Researcher: A phenylalanine sits in a loop of dual specificity protein phosphatase 1, between a hydrophobic helix face and a run of serines. That surface is the site for a 70-residue helical minibinder.

The target sequence is: MERYKVLLPLMQRISTLKNDSTPCKIEEGLYLGSFGAAENRSELKSLNITHILTVSNSLSSLYPNDFAYKTISVSDKGDVDIAQYFEECFEFIEEGKRSGGVLVHCFLGRSRSVTIVLAYLMKKHGMSLALALEHVRKGRKEAWPNSGFIAQLKDLEKTLQGTSNLQG

The starting binder is: MKRFREGLKHIMSLKDSKKRKSAAKELLKEPDFKNLSLFTIVEQSAAQFPNDEEKAFKVFHLFKRVKAEQ

Predicted structure:
């Protein structure tokens, strides 16, 4: 009984990731996806992706001879401070866009990687959180960060709005 | 199977993906483990990491690749 409680979800996840193997384009040079996309070497190459940003405490860099990797070691839990990594992630995203393209991914491509991409769109393009989320979900309908990450993005939104409003 | 699960724990403590892959290959060479099915490996991965689905998946994925390269 106990083994079926953990085994069955893992087997379902294996199947889901096989079927979720295509990077989702968010904007020119910026892609979002799951581990399935990160594993799909041929598709990554065809999209001219040169940089892979992995937002996970457990996933490997699969193709170190083909791509430049950066890993942010975080779990998908609401009490994790992910915002501390925003600036270094933005730098890596810009580097990847200049080189050809960047995939930002986590395990399922639903929360951790999405949070980084949302923060990037908000900072880079002045988007509200709502607009950034709408934009990302057009490219990847599964995008929905955990509530703690959403709260951190709302704090970022206040900071960006306050800075703009303060000086005008 | 406790020994196998301790091997999984060790492998996942390694920072370098090449070292993780090499350690997985060596673990499967042990006489007790050389004929383990992927299903048994999934089962043991889930048992070793019951509260970390992502880590359990990563271990399974590593062994799937190692066995495919045999």
């Amino acid at each position: 009984m106990e083994r079926y409680k953990v085994l069955l979800p893992l087997m379902q996840r294996i199947s889901t990731l096989k079927n979720d193997s295509t990077p989702c384009k968010i904007e020119e040079g910026l892609y979002l996806g799951s581990f399935g996309a990160a594993e799909n070497r041929s598709e990554l190459k065809s999209l001219n992706i040169t940089h892979i940003l992995t937002v996970s405490n457990s996933l490997s860099s699969l193709y170190p001879n083909d791509f430049a990797y950066k890993t942010i070691s975080v779990s998908d839990k609401g009490d994790v401070d992910i915002a501390q990594y925003f600036e270094e992630c933005f730098e890596f995203i810009e580097e990847g866009k200049r080189s050809g393209g960047v995939l930002v991914h986590c395990f399922l491509g639903r929360s951790r990687s999405v949070t980084i991409v949302l923060a990037y769109l908000m900072k880079k393009h002045g988007m509200s959180l709502a607009l950034a989320l709408e934009h990302v979900r057009k490219g990847r309908k599964e995008a929905w960060p955990n509530s703690g990450f959403i709260a951190q993005l709302k704090d970022l939104e206040k900071t960006l709005q306050g800075t703009s409003n303060l000086q005008g | 199977m406790k020994r196998f699960r301790e091997g999984l724990k060790h492998i996942m403590s390694l920072k370098d993906s090449k070292k993780r892959k090499s350690a997985a290959k060596e673990l499967l060479k042990e006489p007790d483990f050389k004929n383990l099915s992927l299903f048994t490996i999934v089962e043991q991965s889930a048992a070793q990491f019951p509260n970390d689905e992502e880590k359990a998946f990563k271990v399974f994925h590593l062994f799937k690749r190692v066995k495919a390269e045999q």

Modeller: That residue is the target's F107, and the binder's E54 and F57 both lie against it. All structures and effects on binding here are computed, not measured. Each step starts from the parent sequence, meaning the best design so far.

Researcher: I'm thinking about E53V, in the binder's fourth helix. Is it worth it?

Modeller: Probably, yes. A gain in binding is predicted. E53 rests against the target's R13 and forms a salt bridge with it, whereas valine settles against the target's V6, P9 and L10. Elsewhere, binder A46 reaches target L7 and binder R65 hydrogen-bonds to the backbone of target L62, while binder E43 loses its salt bridge to target R3. A compact hydrophobic side chain on this nonpolar patch seems to outweigh the lost charge pairs. E53V enters the parent sequence.

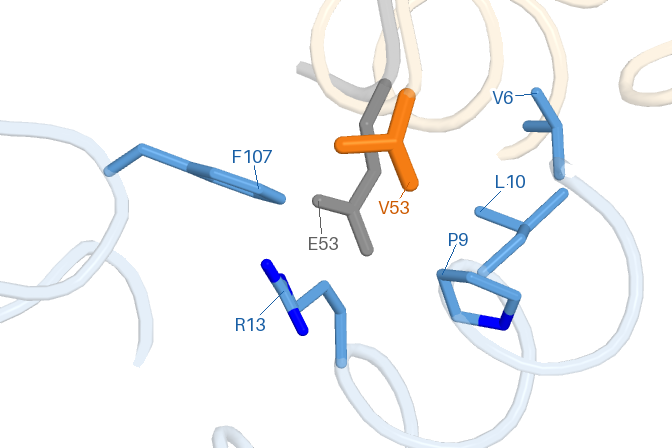
E53V, with the old side chain in gray, the new one in orange, and target residues V6, P9, L10, R13 and F107 in blue. Each close-up shows one of several predicted models, with close polar atoms joined by dashes; the text goes by what most predictions agree on, which may be fewer bonds.

Researcher: Consider A46M together with P50F. Does the pair raise, lower or preserve binding?

Modeller: It lowers predicted binding sharply. A46, in the third helix, fits against the target's V6 and L7, and P50, in the following loop, only grazes that V6. With both enlarged, the binder has no reliable placement on the target. Crowding is plausible, but this step cannot assign it to either mutation. Neither is kept.

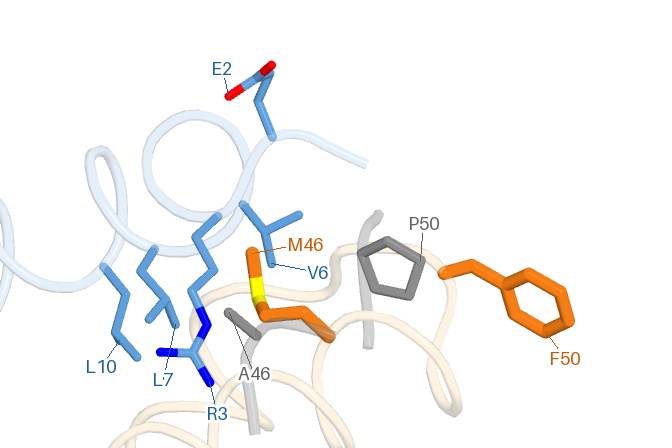
A46M and P50F, with target residues E2, R3, V6, L7 and L10.

Researcher: Could A47I, in the third helix, weaken the interaction?

Modeller: Yes, it is predicted to weaken it greatly. A47 has no stable contact with the target, and the isoleucine variant yields no trustworthy complex, so the contacts don't explain the drop. The parent sequence keeps alanine.

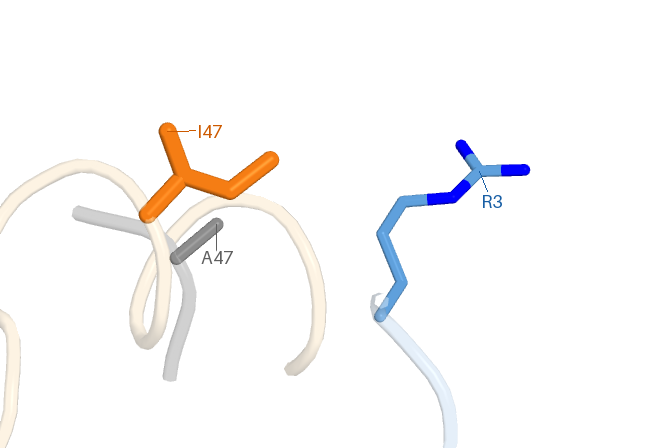
A47I, shown with the target's R3.

Researcher: Would E54D, in the fourth helix, be worth making?

Modeller: Probably not; binding is predicted to fall steeply. E54 hydrogen-bonds to the target's S56 and S58, lies against its S58 and F107, and forms a salt bridge with its R112. With aspartate, no dependable binding mode emerges. The charge is the same but the side chain is one carbon shorter, which suggests that this polar network needs glutamate's reach. E54 stays.

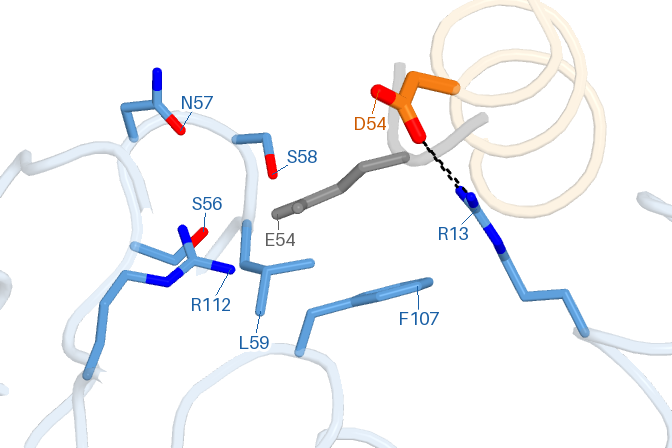
E54D, with target residues including S56, S58, F107 and R112.

Researcher: Take V53Y next. Does binding rise, fall or hold?

Modeller: It falls a long way in the prediction. V53 nestles against the target's V6, P9 and L10, and tyrosine leaves the binder's position uncertain. Both glutamate and valine are accommodated here, so the likely trouble is a bulky, rigid ring so close to the target helix. Valine remains.

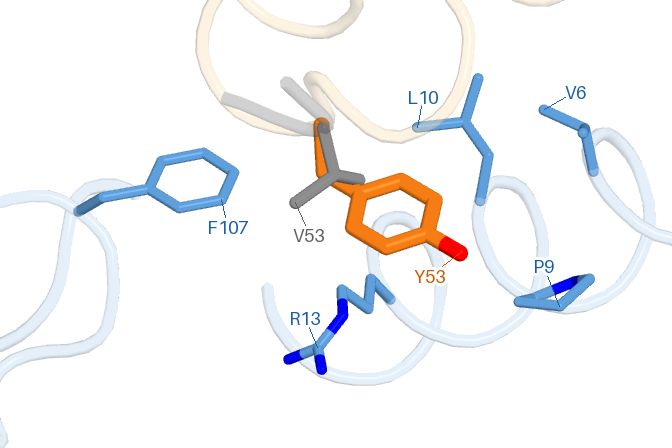
V53Y, with target residues V6, P9, L10, R13 and F107.

Researcher: Might F60Q, further along the fourth helix, weaken binding?

Modeller: Yes, a large loss is expected. F60 covers the target's I14, and the glutamine variant has no convincing bound arrangement. A polar amide is probably a poor partner for isoleucine, whose side chain offers no hydrogen bonds. The mutation is dropped.

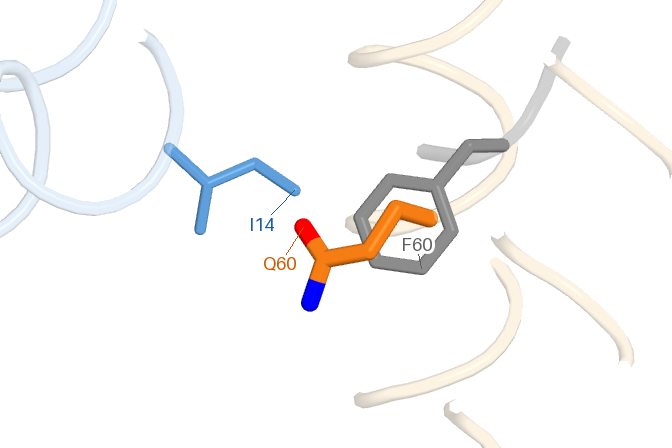
F60Q, shown with the target's I14.

Researcher: What about R65A, near the end of that helix? Is it worthwhile?

Modeller: Probably not; predicted binding drops heavily. R65 leans on the target's L62 and hydrogen-bonds to its backbone. Alanine has neither the length nor the side-chain donor for that, and the variant cannot be placed with confidence. The arginine may secure this edge of the interface, and it stays.

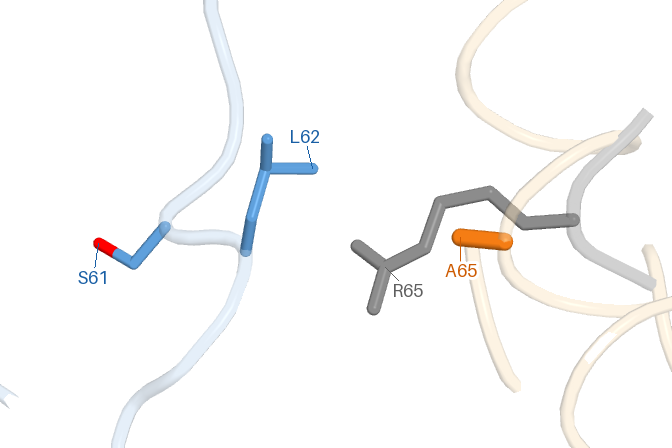
R65A, with target residues S61 and L62.

Researcher: Consider P50R on its own. Does it raise, lower or preserve binding?

Modeller: It lowers computed binding severely. P50 only brushes the target's V6, so that contact explains little, and the arginine variant gives no reliable complex to inspect. Proline restricts the backbone and may shape the loop between the third and fourth helices. That would also fit the loss in the step containing P50F. Proline is retained.

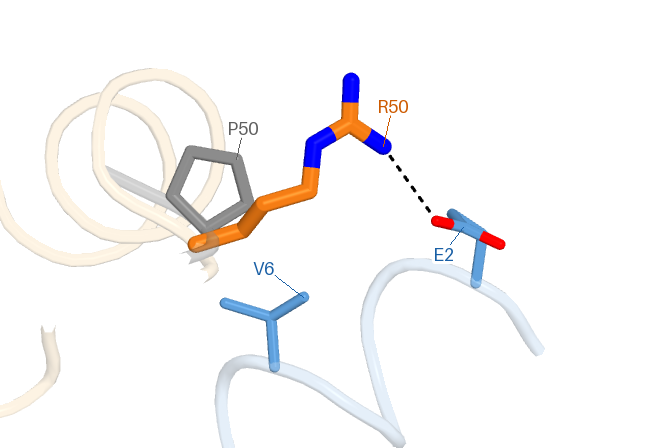
P50R, with target residues E2 and V6.

Researcher: Could R5E, in the binder's first helix, weaken the interaction?

Modeller: Unlikely; it is predicted to strengthen it. R5 has no lasting target contact, while glutamate forms a salt bridge with the target's R3. Offering an opposite charge to that arginine plausibly accounts for the gain, even though binder K58 and R65 lose their hydrogen bonds to the backbone of target S58 and L62, respectively. R5E joins E53V in the parent sequence.

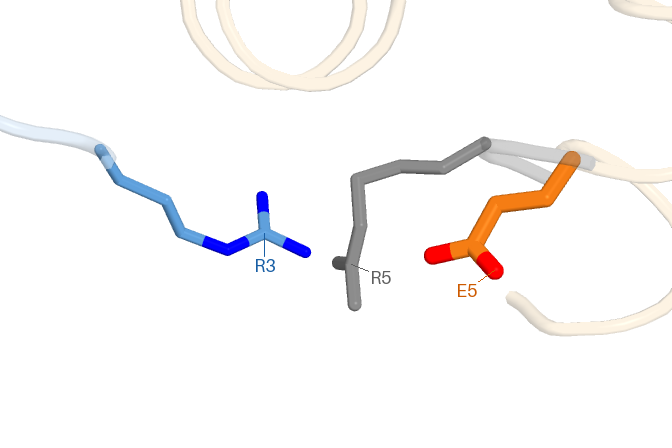
R5E, shown with the target's R3.

Researcher: I'm thinking about E5D at the same position. Is that worth it?

Modeller: Probably not; binding is predicted to fall. Aspartate loses the salt bridge to target R3 and finds no other steady partner, presumably because it is too short. Binder H61 also stops resting against target E39. Binder E43 pairs with target R3 instead, binder P50 meets target V6, and binder R65 regains its bond to the backbone of target L62, but these evidently don't compensate. E5 stays.

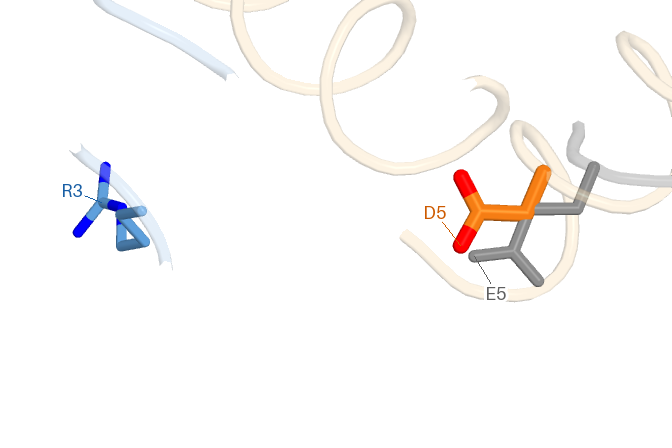
E5D, shown with the target's R3.

Researcher: Take K58A, in the fourth helix. Is binding raised, lowered or preserved?

Modeller: Raised, according to the prediction. Alanine touches the target's S58, as lysine does, so the differences lie around it. In the binder's second helix, S17 now meets target S60 and hydrogen-bonds to the backbone of target S61, and binder R20 bonds to the backbone of target S58. Binder E54 gives up its hydrogen bond to that S58. Removing the long lysine may let the second helix approach the serine-rich loop. K58A is carried forward.

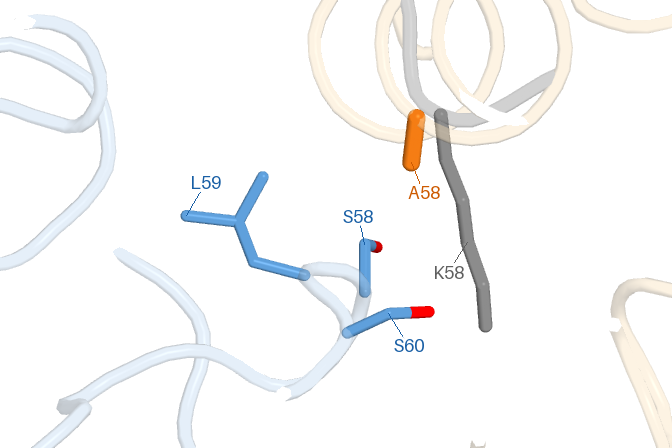
K58A, with target residues S58, L59 and S60.

Researcher: Could E54G combined with F60M weaken the interaction?

Modeller: Yes, the predicted loss is large, and no credible bound structure remains. Glycine removes the side chain that engages the target's S56, S58, F107 and R112, and it tends to destabilize helices. Methionine replaces the ring over the target's I14. The E54D result makes E54G the natural suspect, but this step doesn't separate the two. The parent sequence is unchanged.

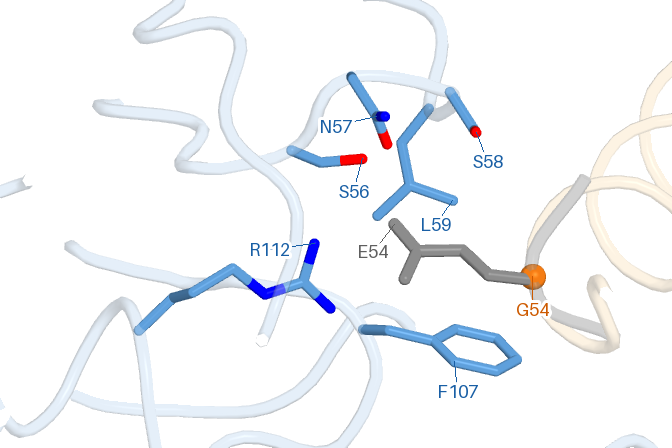
E54G, with the variant laid onto the earlier design's pose, and target residues including S56, S58, F107 and R112.

Researcher: Is A47I worth making in the present parent sequence?

Modeller: Not for binding; essentially no change is expected. Alanine and isoleucine both just skim the target's V6. The same mutation brings a large predicted loss before R5E and K58A are present, so its effect depends on the rest of the binder, though the contacts don't show why. It isn't adopted at this step.

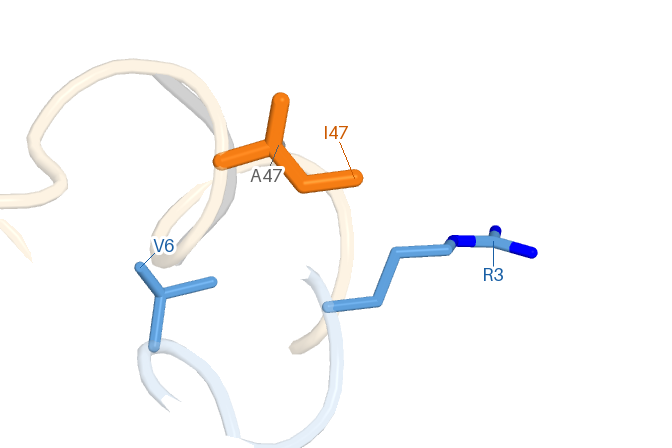
A47I, with target residues R3 and V6.

Researcher: Consider A47I together with F63L, in the fourth helix. Does that raise, lower or preserve binding?

Modeller: It raises predicted binding. I47 still only skims target V6, and neither phenylalanine nor leucine at binder position 63 holds a contact with the target. The new contact is between binder V42 and target M11. Since A47I alone is neutral in this parent sequence, the gain appears to need F63L, by itself or in concert with I47. A shift in the binder's internal packing could be responsible. Both mutations are kept.

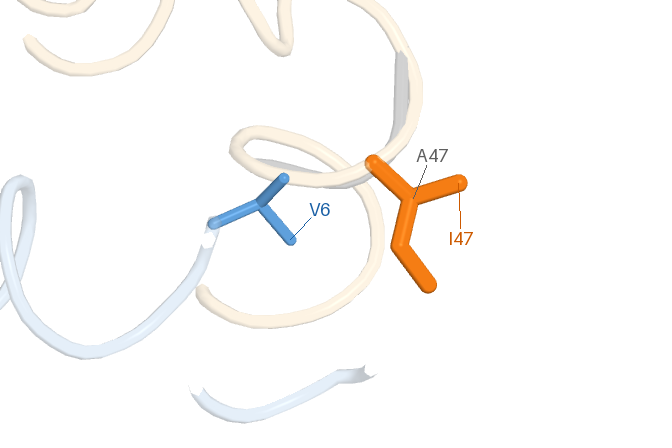
A47I, shown with the target's V6.

Researcher: Could D52E, in the loop before the fourth helix, weaken binding?

Modeller: Unlikely; it is expected to stay similar. D52 makes only glancing contact with the target's S58, and glutamate makes no persistent contact at all. The charge is conserved and there seems little to lose. The parent sequence keeps D52.

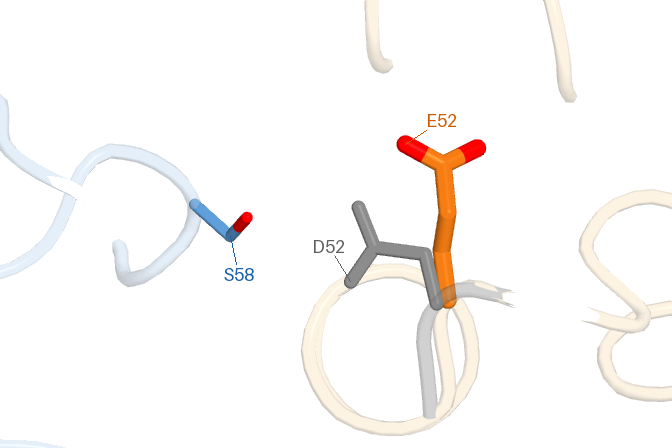
D52E, shown with the target's S58.

Researcher: How about F60M by itself? Is it worth it?

Modeller: Not for binding; the prediction is about the same. Methionine covers target I14 as phenylalanine does. Binder F57 gains contact with target R13, while binder V42 loses target L7 and M11. Set beside F60Q, this suggests that the position needs a hydrophobic side chain but not necessarily a ring. It also points further to E54G as the damaging half of the earlier pair, although the parent sequence differs. F60 stays.

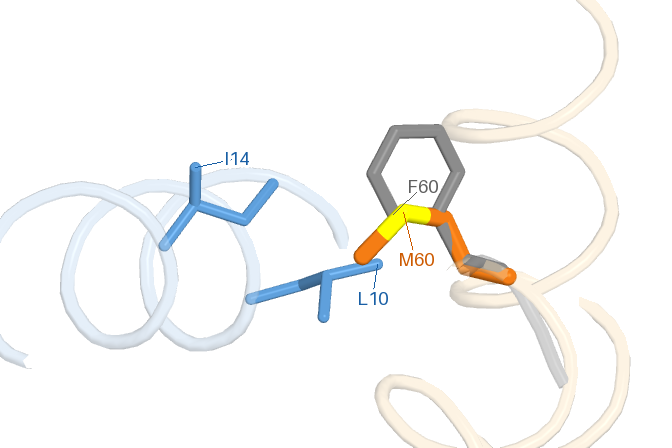
F60M, with target residues L10 and I14.

Researcher: Which design comes out best overall?

Modeller: The one carrying R5E, A47I, E53V, K58A and F63L. Its predicted binding is far better than that of the starting binder, and its interface is modelled with confidence.

Its sequence is: MKRFEEGLKHIMSLKDSKKRKSAAKELLKEPDFKNLSLFTIVEQSAIQFPNDVEKAFAVFHLLKRVKAEQ

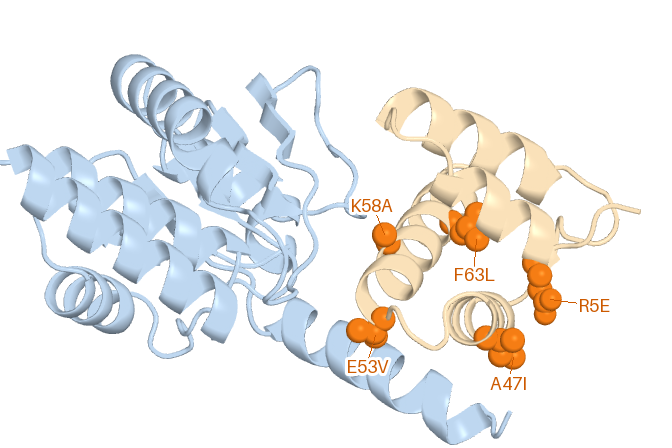
The whole final complex, with the target in pale blue, the binder in pale orange, and side chains that differ from the start as orange spheres.

Researcher: So what does this target want from a binder?

Modeller: The predictions favor a hydrophobic face against the target helix running from V6 to L17. The binder's F39, V42 and A46 supply it from the third helix, and V53, A56, F57 and F60 from the fourth, with F57 also reaching the target's F35 and F107. Binder position 53 does best with a compact nonpolar side chain, and position 60 accepts phenylalanine or methionine.

Around that face, they favor polar side chains long enough to reach their partners: binder E54 for target S56 and R112, and binder R65 for target L62. Binder H61 adds a hydrogen bond to target E39. Alanine is preferred to lysine at binder position 58, with the binder's S17 and R20 bonding to the serine-rich loop. Glutamate is preferred at binder position 5, although in the final model it is binder E43 that pairs with target R3.

The predictions argue against shortening either E5 or E54 in the binder, putting tyrosine at 53 or glutamine at 60, trimming R65, and replacing P50 with arginine or enlarging it along with A46. Binder positions with little or no target contact, such as 47 and 63, can still shift predicted binding, so they are best judged in the sequence that will carry them.